# Editing a helical minibinder against a Hydrogenimonas beta-lactamase

The target is a beta-lactamase from Hydrogenimonas, and the sequence used here may be a single domain of it.

Target sequence: MEEKQYTLDEAIELYENEKYEESLKALKQHKKNAEAQYYLGMIYYEGFGVEKDIETAKYWFKRASRQGSLDGEYMLLCCEGNTTSCCKA

The starting design, a minibinder of 74 residues: SPAMRRALLKLRAELEQERRDFASVGQRMDDKLKNHPGELSSREKKRHTAHVPGAIRPIAALKAMLARTEAALQ

This is the structural model for those sequences.
Amino acid sequence: MEEKQYTLDEAIELYENEKYEESLKALKQHKKNAEAQYYLGMIYYEGFGVEKDIETAKYWFKRASRQGSLDGEYMLLCCEGNTTSCCKA
Amino acid sequence: SPAMRRALLKLRAELEQERRDFASVGQRMDDKLKNHPGELSSREKKRHTAHVPGAIRPIAALKAMLARTEAALQ
């Protein structure tokens, strides 16, 4: 069985087109890339194509943040914070 | 009670730090958009544009929580 290879751009495009299960598979081929790590975090944060899992989301956002992703740092604060107002409006 | 006061002071410190962290990340996103846009992909620019206003909302909620915490400390 041959596994389809995805570029990072294709993986993100799948996310943008709401093909979340395929996007997750594709993003996992780019686990070291900070932008892919951000989108992996978003998938688990929202529960897109998977059961919502905030601890897994925090793991990916933290990895993105460690590589200088401000989007990852912002989302990590949302996950760890005392407020529910993040990104929802 | 002294135990309650200690807990409220700890909460206040945590809320203040959280507010500062959101303010810091929002300012750095805004700075990147304004001064270093070439370092951002098109998708990153879009996300930063959305998150700069988004950082304002958590800050407002944290300020309200801080006000309630201060009132309880009176």

The site has three parts. One is an acidic helical surface that includes D9, E16, E35, D71 and E73. Beside it, L70, Y74, L77 and C78 form a largely hydrophobic patch, and beyond that runs a loop rich in small polar residues, from G81 to K88. The binder lays its first helix along the patch, while its second reaches from the acidic surface to the loop.

All structures and binding effects described here are computed, and none is measured. Each trial edits the template, meaning the best design so far, and is compared with it.

## Trial 1: R28M and R43K

The binder's R28, in helix 1, lies against target L70 and forms a salt bridge with E73. Its R43, in helix 2, pairs with target D9 and E16 and touches I12. With both replaced, predicted affinity decreases sharply, and the template stays.

The variant has no reliable pose from which to read new contacts. Methionine removes a charge, and lysine keeps one but lacks arginine's broad hydrogen-bonding group. Either change could be responsible.

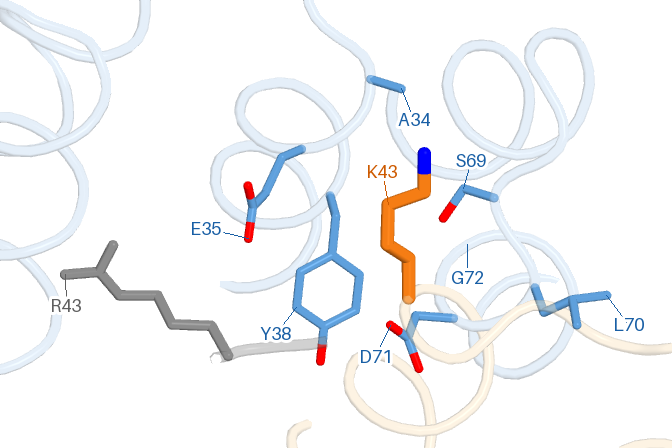
R43K, with the variant laid onto the earlier design's pose, showing the old side chain in gray, the new one in orange and target residues including E35, Y38 and D71 in blue. Each close-up shows one of several predicted models, with close polar atoms joined by dashes; a bond that most other predictions lack is treated as absent in the text.

## Trial 2: R28Y and R57Q

Tyrosine replaces the binder arginine that pairs with target E73, and glutamine replaces R57, a helix 2 residue touching target A89. This variant is predicted to bind far worse and is dropped.

Again the binder cannot be placed with confidence. Losing two positive charges against an acidic target is a plausible cause, though the trial does not separate them.

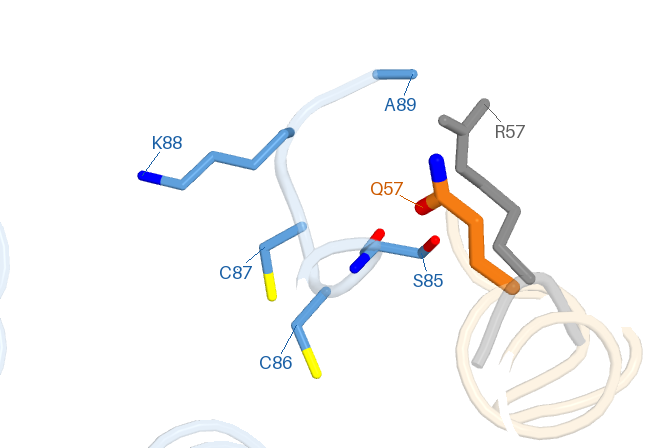
R57Q, with the variant laid onto the earlier design's pose, beside target residues S85 to A89.

## Trial 3: R43L

Here the only residue changed is binder R43, the partner of target D9, I12 and E16. The edit is computed to be strongly unfavorable and is not kept.

No dependable pose emerges. Leucine could in principle meet target I12, but it offers nothing to the carboxylates, which suggests that charge pairing matters here.

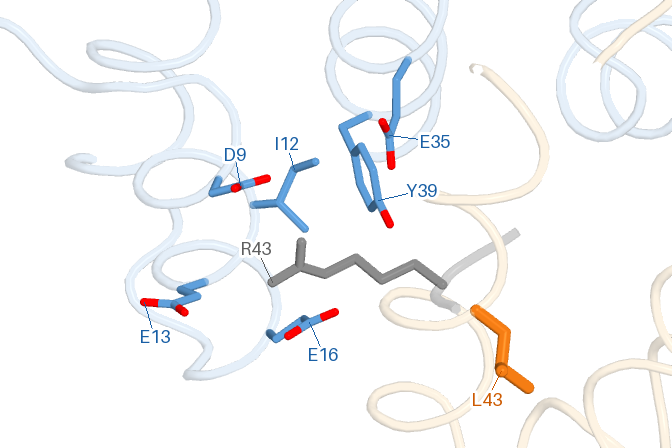
R43L with target D9, I12, E13 and E16.

## Trial 4: F22V

The ring of binder F22, in helix 1, sits against target Y74, L77, C78 and C86. Cutting it back to valine is predicted to be harmless, but with no gain the template stands.

Valine reaches only target L77. Meanwhile binder A55 meets target Y74 and binder L62 meets target T83, so helix 2 may make up for the lost packing.

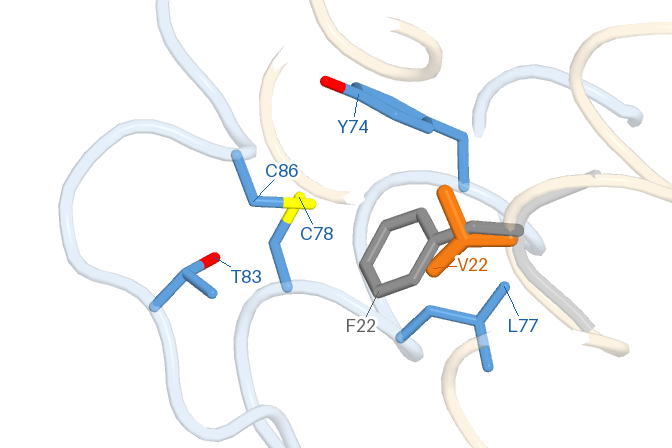
F22V with target Y74, L77, C78 and C86.

## Trial 5: D21V

Binder D21, also in helix 1, rests against target L77. With valine there, predicted affinity decreases, so the aspartate stays.

Although a hydrophobic residue might seem a better neighbor for leucine, the valine finds no lasting contact and the pose shifts. Binder L15 leaves target N82, and binder E18 loses G81 and its hydrogen bond to the N82 backbone. Binder E44 also comes close to the like-charged target E35. The cost probably lies in this rearrangement.

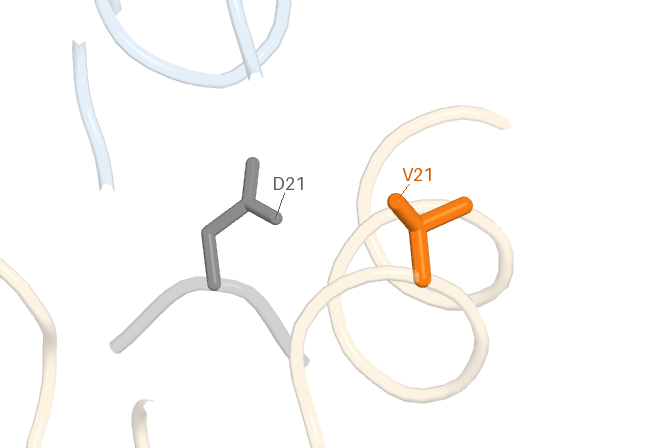
D21V, with the old binder laid onto the new pose and no target residue close enough to draw.

## Trial 6: R28V

This edit alone removes the binder arginine that lies across target L70 and pairs with E73. It is predicted to be very harmful, and the template is unchanged.

The variant's placement is uncertain. A short, uncharged valine cannot replace the salt bridge, which likely helps to locate helix 1 in this template.

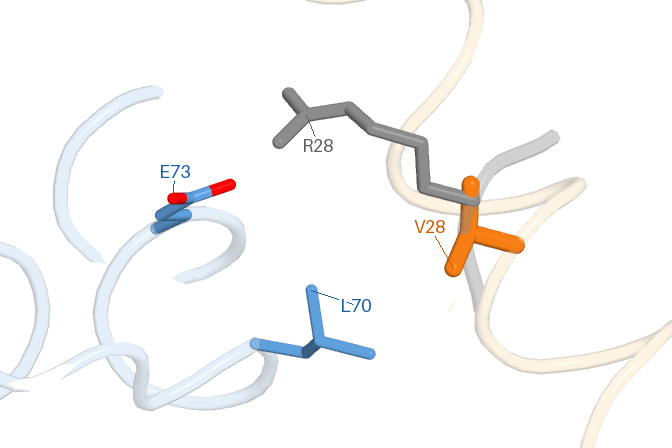
R28V with target L70 and E73.

## Trial 7: R47K and R57H

Binder R47, in helix 2, bridges target E35 and D71, leans on Y38 and hydrogen-bonds to Y39, while binder R57 touches target A89. Together the edits are computed to be highly unfavorable, and neither is retained.

Lysine keeps Y38 and the salt bridge to D71 but loses E35 and Y39, and histidine makes no stable contact. Binder E44 again approaches target E35, and helix 1 loses some packing. I suspect that lysine cannot span the arginine's network, but R57H may contribute.

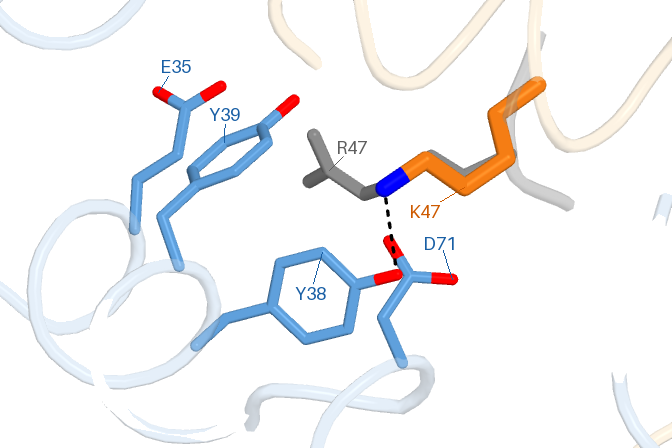
R47K with target E35, Y38, Y39 and D71.

## Trial 8: R57L

Binder R57, whose contact is with target A89, now changes by itself. Predicted affinity is essentially unchanged, and so the template stays.

Leucine only grazes target S85, and binder R47 adds packing against target Y39. The charge at position 57 appears dispensable, which points toward the accompanying edits in trials 2 and 7, although those trials put different residues here.

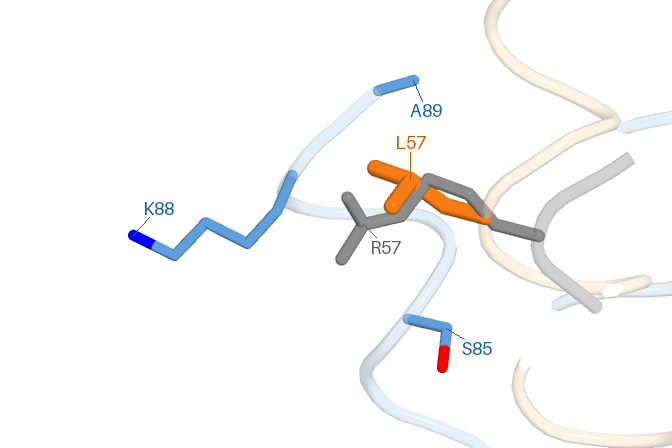
R57L with target S85, K88 and A89.

## Trial 9: E18N

From helix 1, binder E18 contacts target G81 and N82, hydrogen-bonding to the latter's side chain and backbone. The asparagine variant is predicted to bind about as well and is not adopted.

The shorter side chain merely brushes target L77 and G81. Binder L15, V25 and P58 lose some packing, while A55 gains contact with target Y74. Perhaps the glutamate's hydrogen bonds are worth little more than those it would make with water.

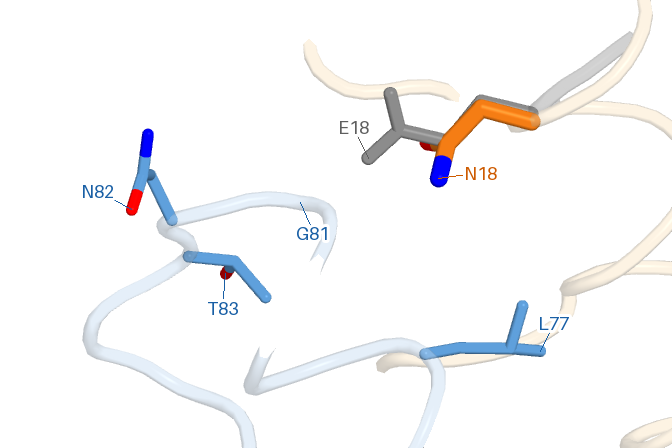
E18N with target L77, G81 and N82.

## Trial 10: R19I and A61E

Binder R19, in helix 1, has no persistent target contact, and A61, in helix 2, only skims target T83 and S85. The pair is computed to be favorable, and this variant becomes the template.

I19 also stays off the target. E61, however, hydrogen-bonds to target T83, T84 and S85, including the backbone of T84 and S85. Elsewhere, binder F22 and R57 gain loop contacts, while V25 and M29 lose some packing. A carboxylate suits a loop of hydroxyls and backbone amides, so it offers a plausible explanation, but its effect cannot be separated from that of R19I.

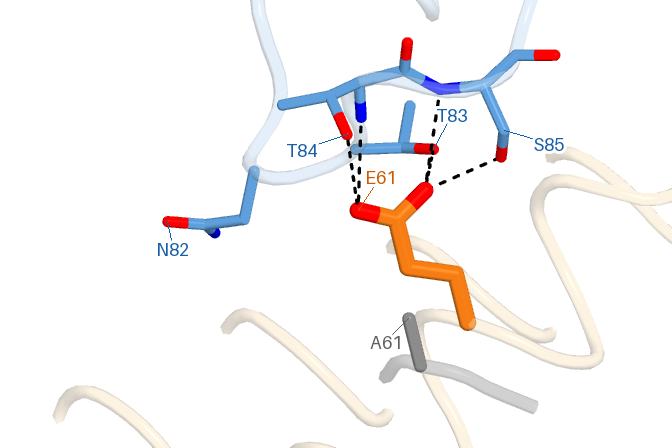
A61E with target N82, T83, T84 and S85.

## Trial 11: E14N

Binder E14, in helix 1, makes only glancing contact with target N82. The edit is computed to be neutral and is left behind.

Asparagine has no regular partner on the target, as one might expect at the rim of an interface.

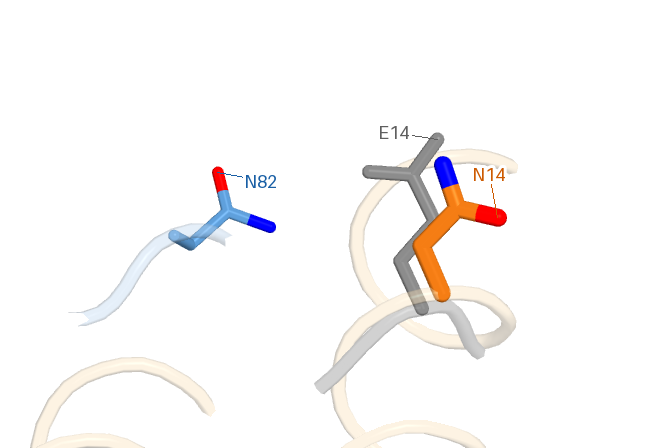
E14N with target N82.

## Trial 12: R28V and E61I

Branched hydrophobic residues replace binder R28, which meets target L70 and E73, and binder E61, which hydrogen-bonds along T83 to S85. The variant is predicted to bind worse, so the template holds.

Valine still touches L70 but has no salt bridge. Isoleucine trades the loop hydrogen bonds for contact with target C86, and packing along helix 1 is reshuffled. Either polar loss could matter, although trial 6 makes R28V a likely contributor.

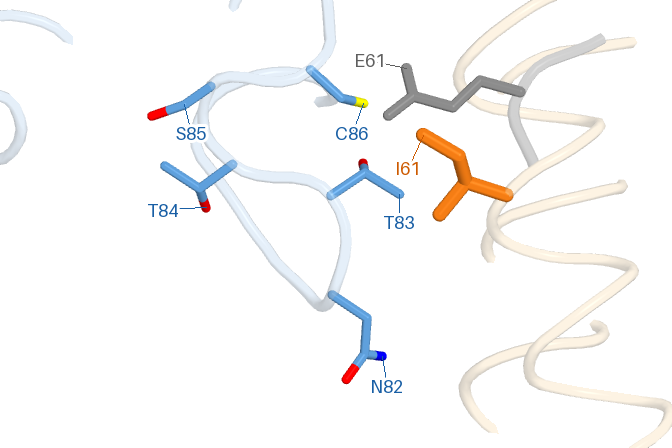
E61I with target T83, T84, S85 and C86.

## Trial 13: F22L and R28L

In this template, binder F22 touches target Y74, L77, C78, T83 and C86, and binder R28 still meets L70 and E73. When both become leucine, predicted affinity decreases steeply, and the edits are discarded.

L22 retains Y74 and L77, while L28 retains only L70. Binder L15 and E18 also lose packing against target N82. Since valine is tolerated at position 22 in the starting design, the missing salt bridge is the likelier cause, though it is not isolated here.

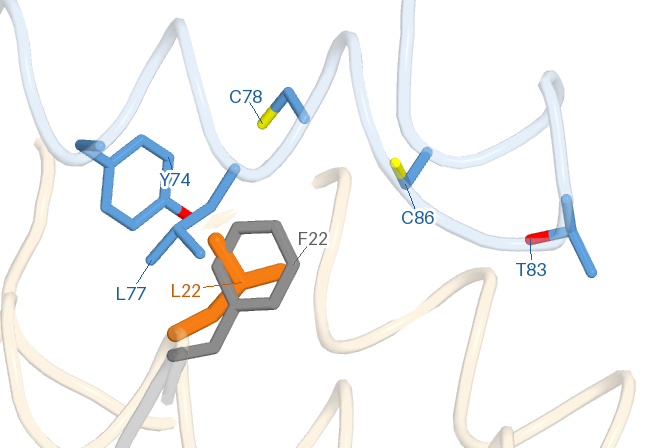
F22L with target Y74, L77, C78, T83 and C86.

## Trial 14: P58Q

Binder P58 lies within helix 2, against target Y74, T83 and C86. Glutamine is predicted to be helpful here, and the edit joins the template.

Q58 lies against target T83 and hydrogen-bonds to it. Binder H51 recovers its contact with target Y38 and its hydrogen bond to D71, and binder V25 returns to Y74, although F22 loses its loop contacts. The gain may come from the new hydrogen bond, from relieving the helix of a proline, or from both.

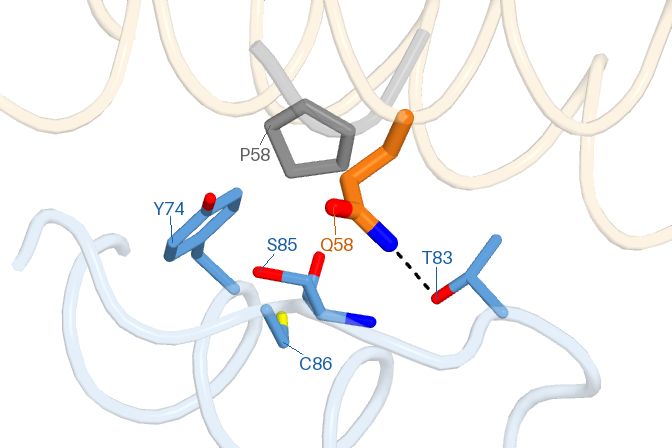
P58Q with target Y74, T83, S85 and C86.

## Trial 15: E61R

This edit reverses the charge of binder E61, which now touches target T83 and hydrogen-bonds to the side chain and backbone of T84. Predicted affinity hardly moves, and the template keeps its glutamate.

Arginine makes no sustained contact, and binder Q58 loses its hydrogen bond to target T83, while F22 regains contact with that threonine. The contacts do not explain why this costs so little. It cautions against attributing the earlier gains to loop hydrogen bonds alone.

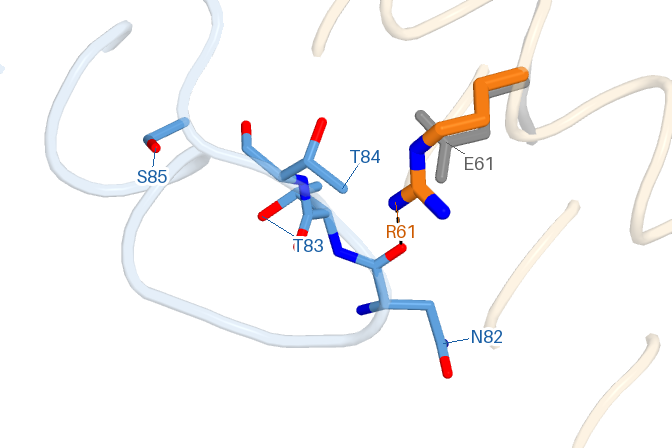
E61R with target N82, T83, T84 and S85.

## Trial 16: P2R and L15I

Both binder positions are in helix 1, where P2 has no steady partner and L15 touches target N82. The combination is predicted to be harmless but no improvement, and it is not carried forward.

Neither new side chain settles against the target, which suggests that the leucine's contact contributes little.

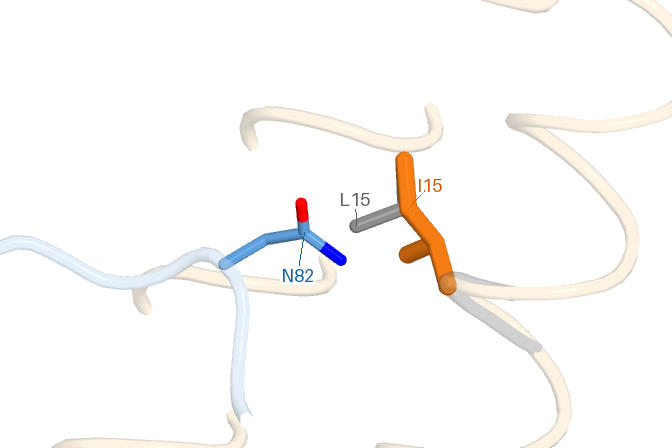
L15I with target N82.

## The final design

The best design is the template from trial 14, carrying R19I, P58Q and A61E. It is predicted to bind far better than the starting design, and its interface is modelled with confidence.

Final sequence: SPAMRRALLKLRAELEQEIRDFASVGQRMDDKLKNHPGELSSREKKRHTAHVPGAIRQIAELKAMLARTEAALQ

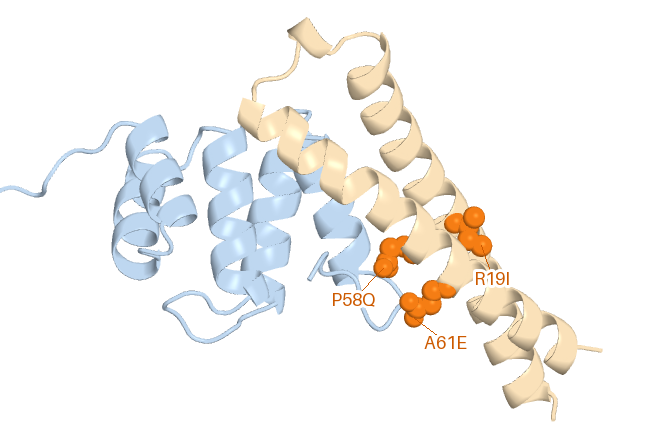
The whole final complex, with the target in pale blue, the binder in pale orange and the side chains changed by R19I, P58Q and A61E as orange spheres.

## What this target wants from a binder

Above all, the predictions favor arginines facing the target's acids: binder R28 at E73, R43 at D9 and E16, and R47 at E35 and D71. Every variant that replaces one is predicted to bind worse. Single edits support this for R28 and R43, whereas the evidence for R47, and against lysine as a substitute, comes from paired edits. Binder H48 and H51 also hydrogen-bond to target D71, but are untested.

Over the hydrophobic patch, the favored design places binder F22, V25 and M29, and position 22 tolerates the smaller valine. Next to them, aspartate is preferred to valine at position 21.

At the target's loop, the predictions favor glutamine over proline at binder position 58. Glutamate at 61 is favorable together with I19, although arginine serves about as well once Q58 is present. Binder positions 14, 15, 18 and 57 each tolerate a substitution. The main thing to avoid is trading a salt-bridging arginine for a hydrophobic side chain, even where a hydrophobic target residue lies alongside.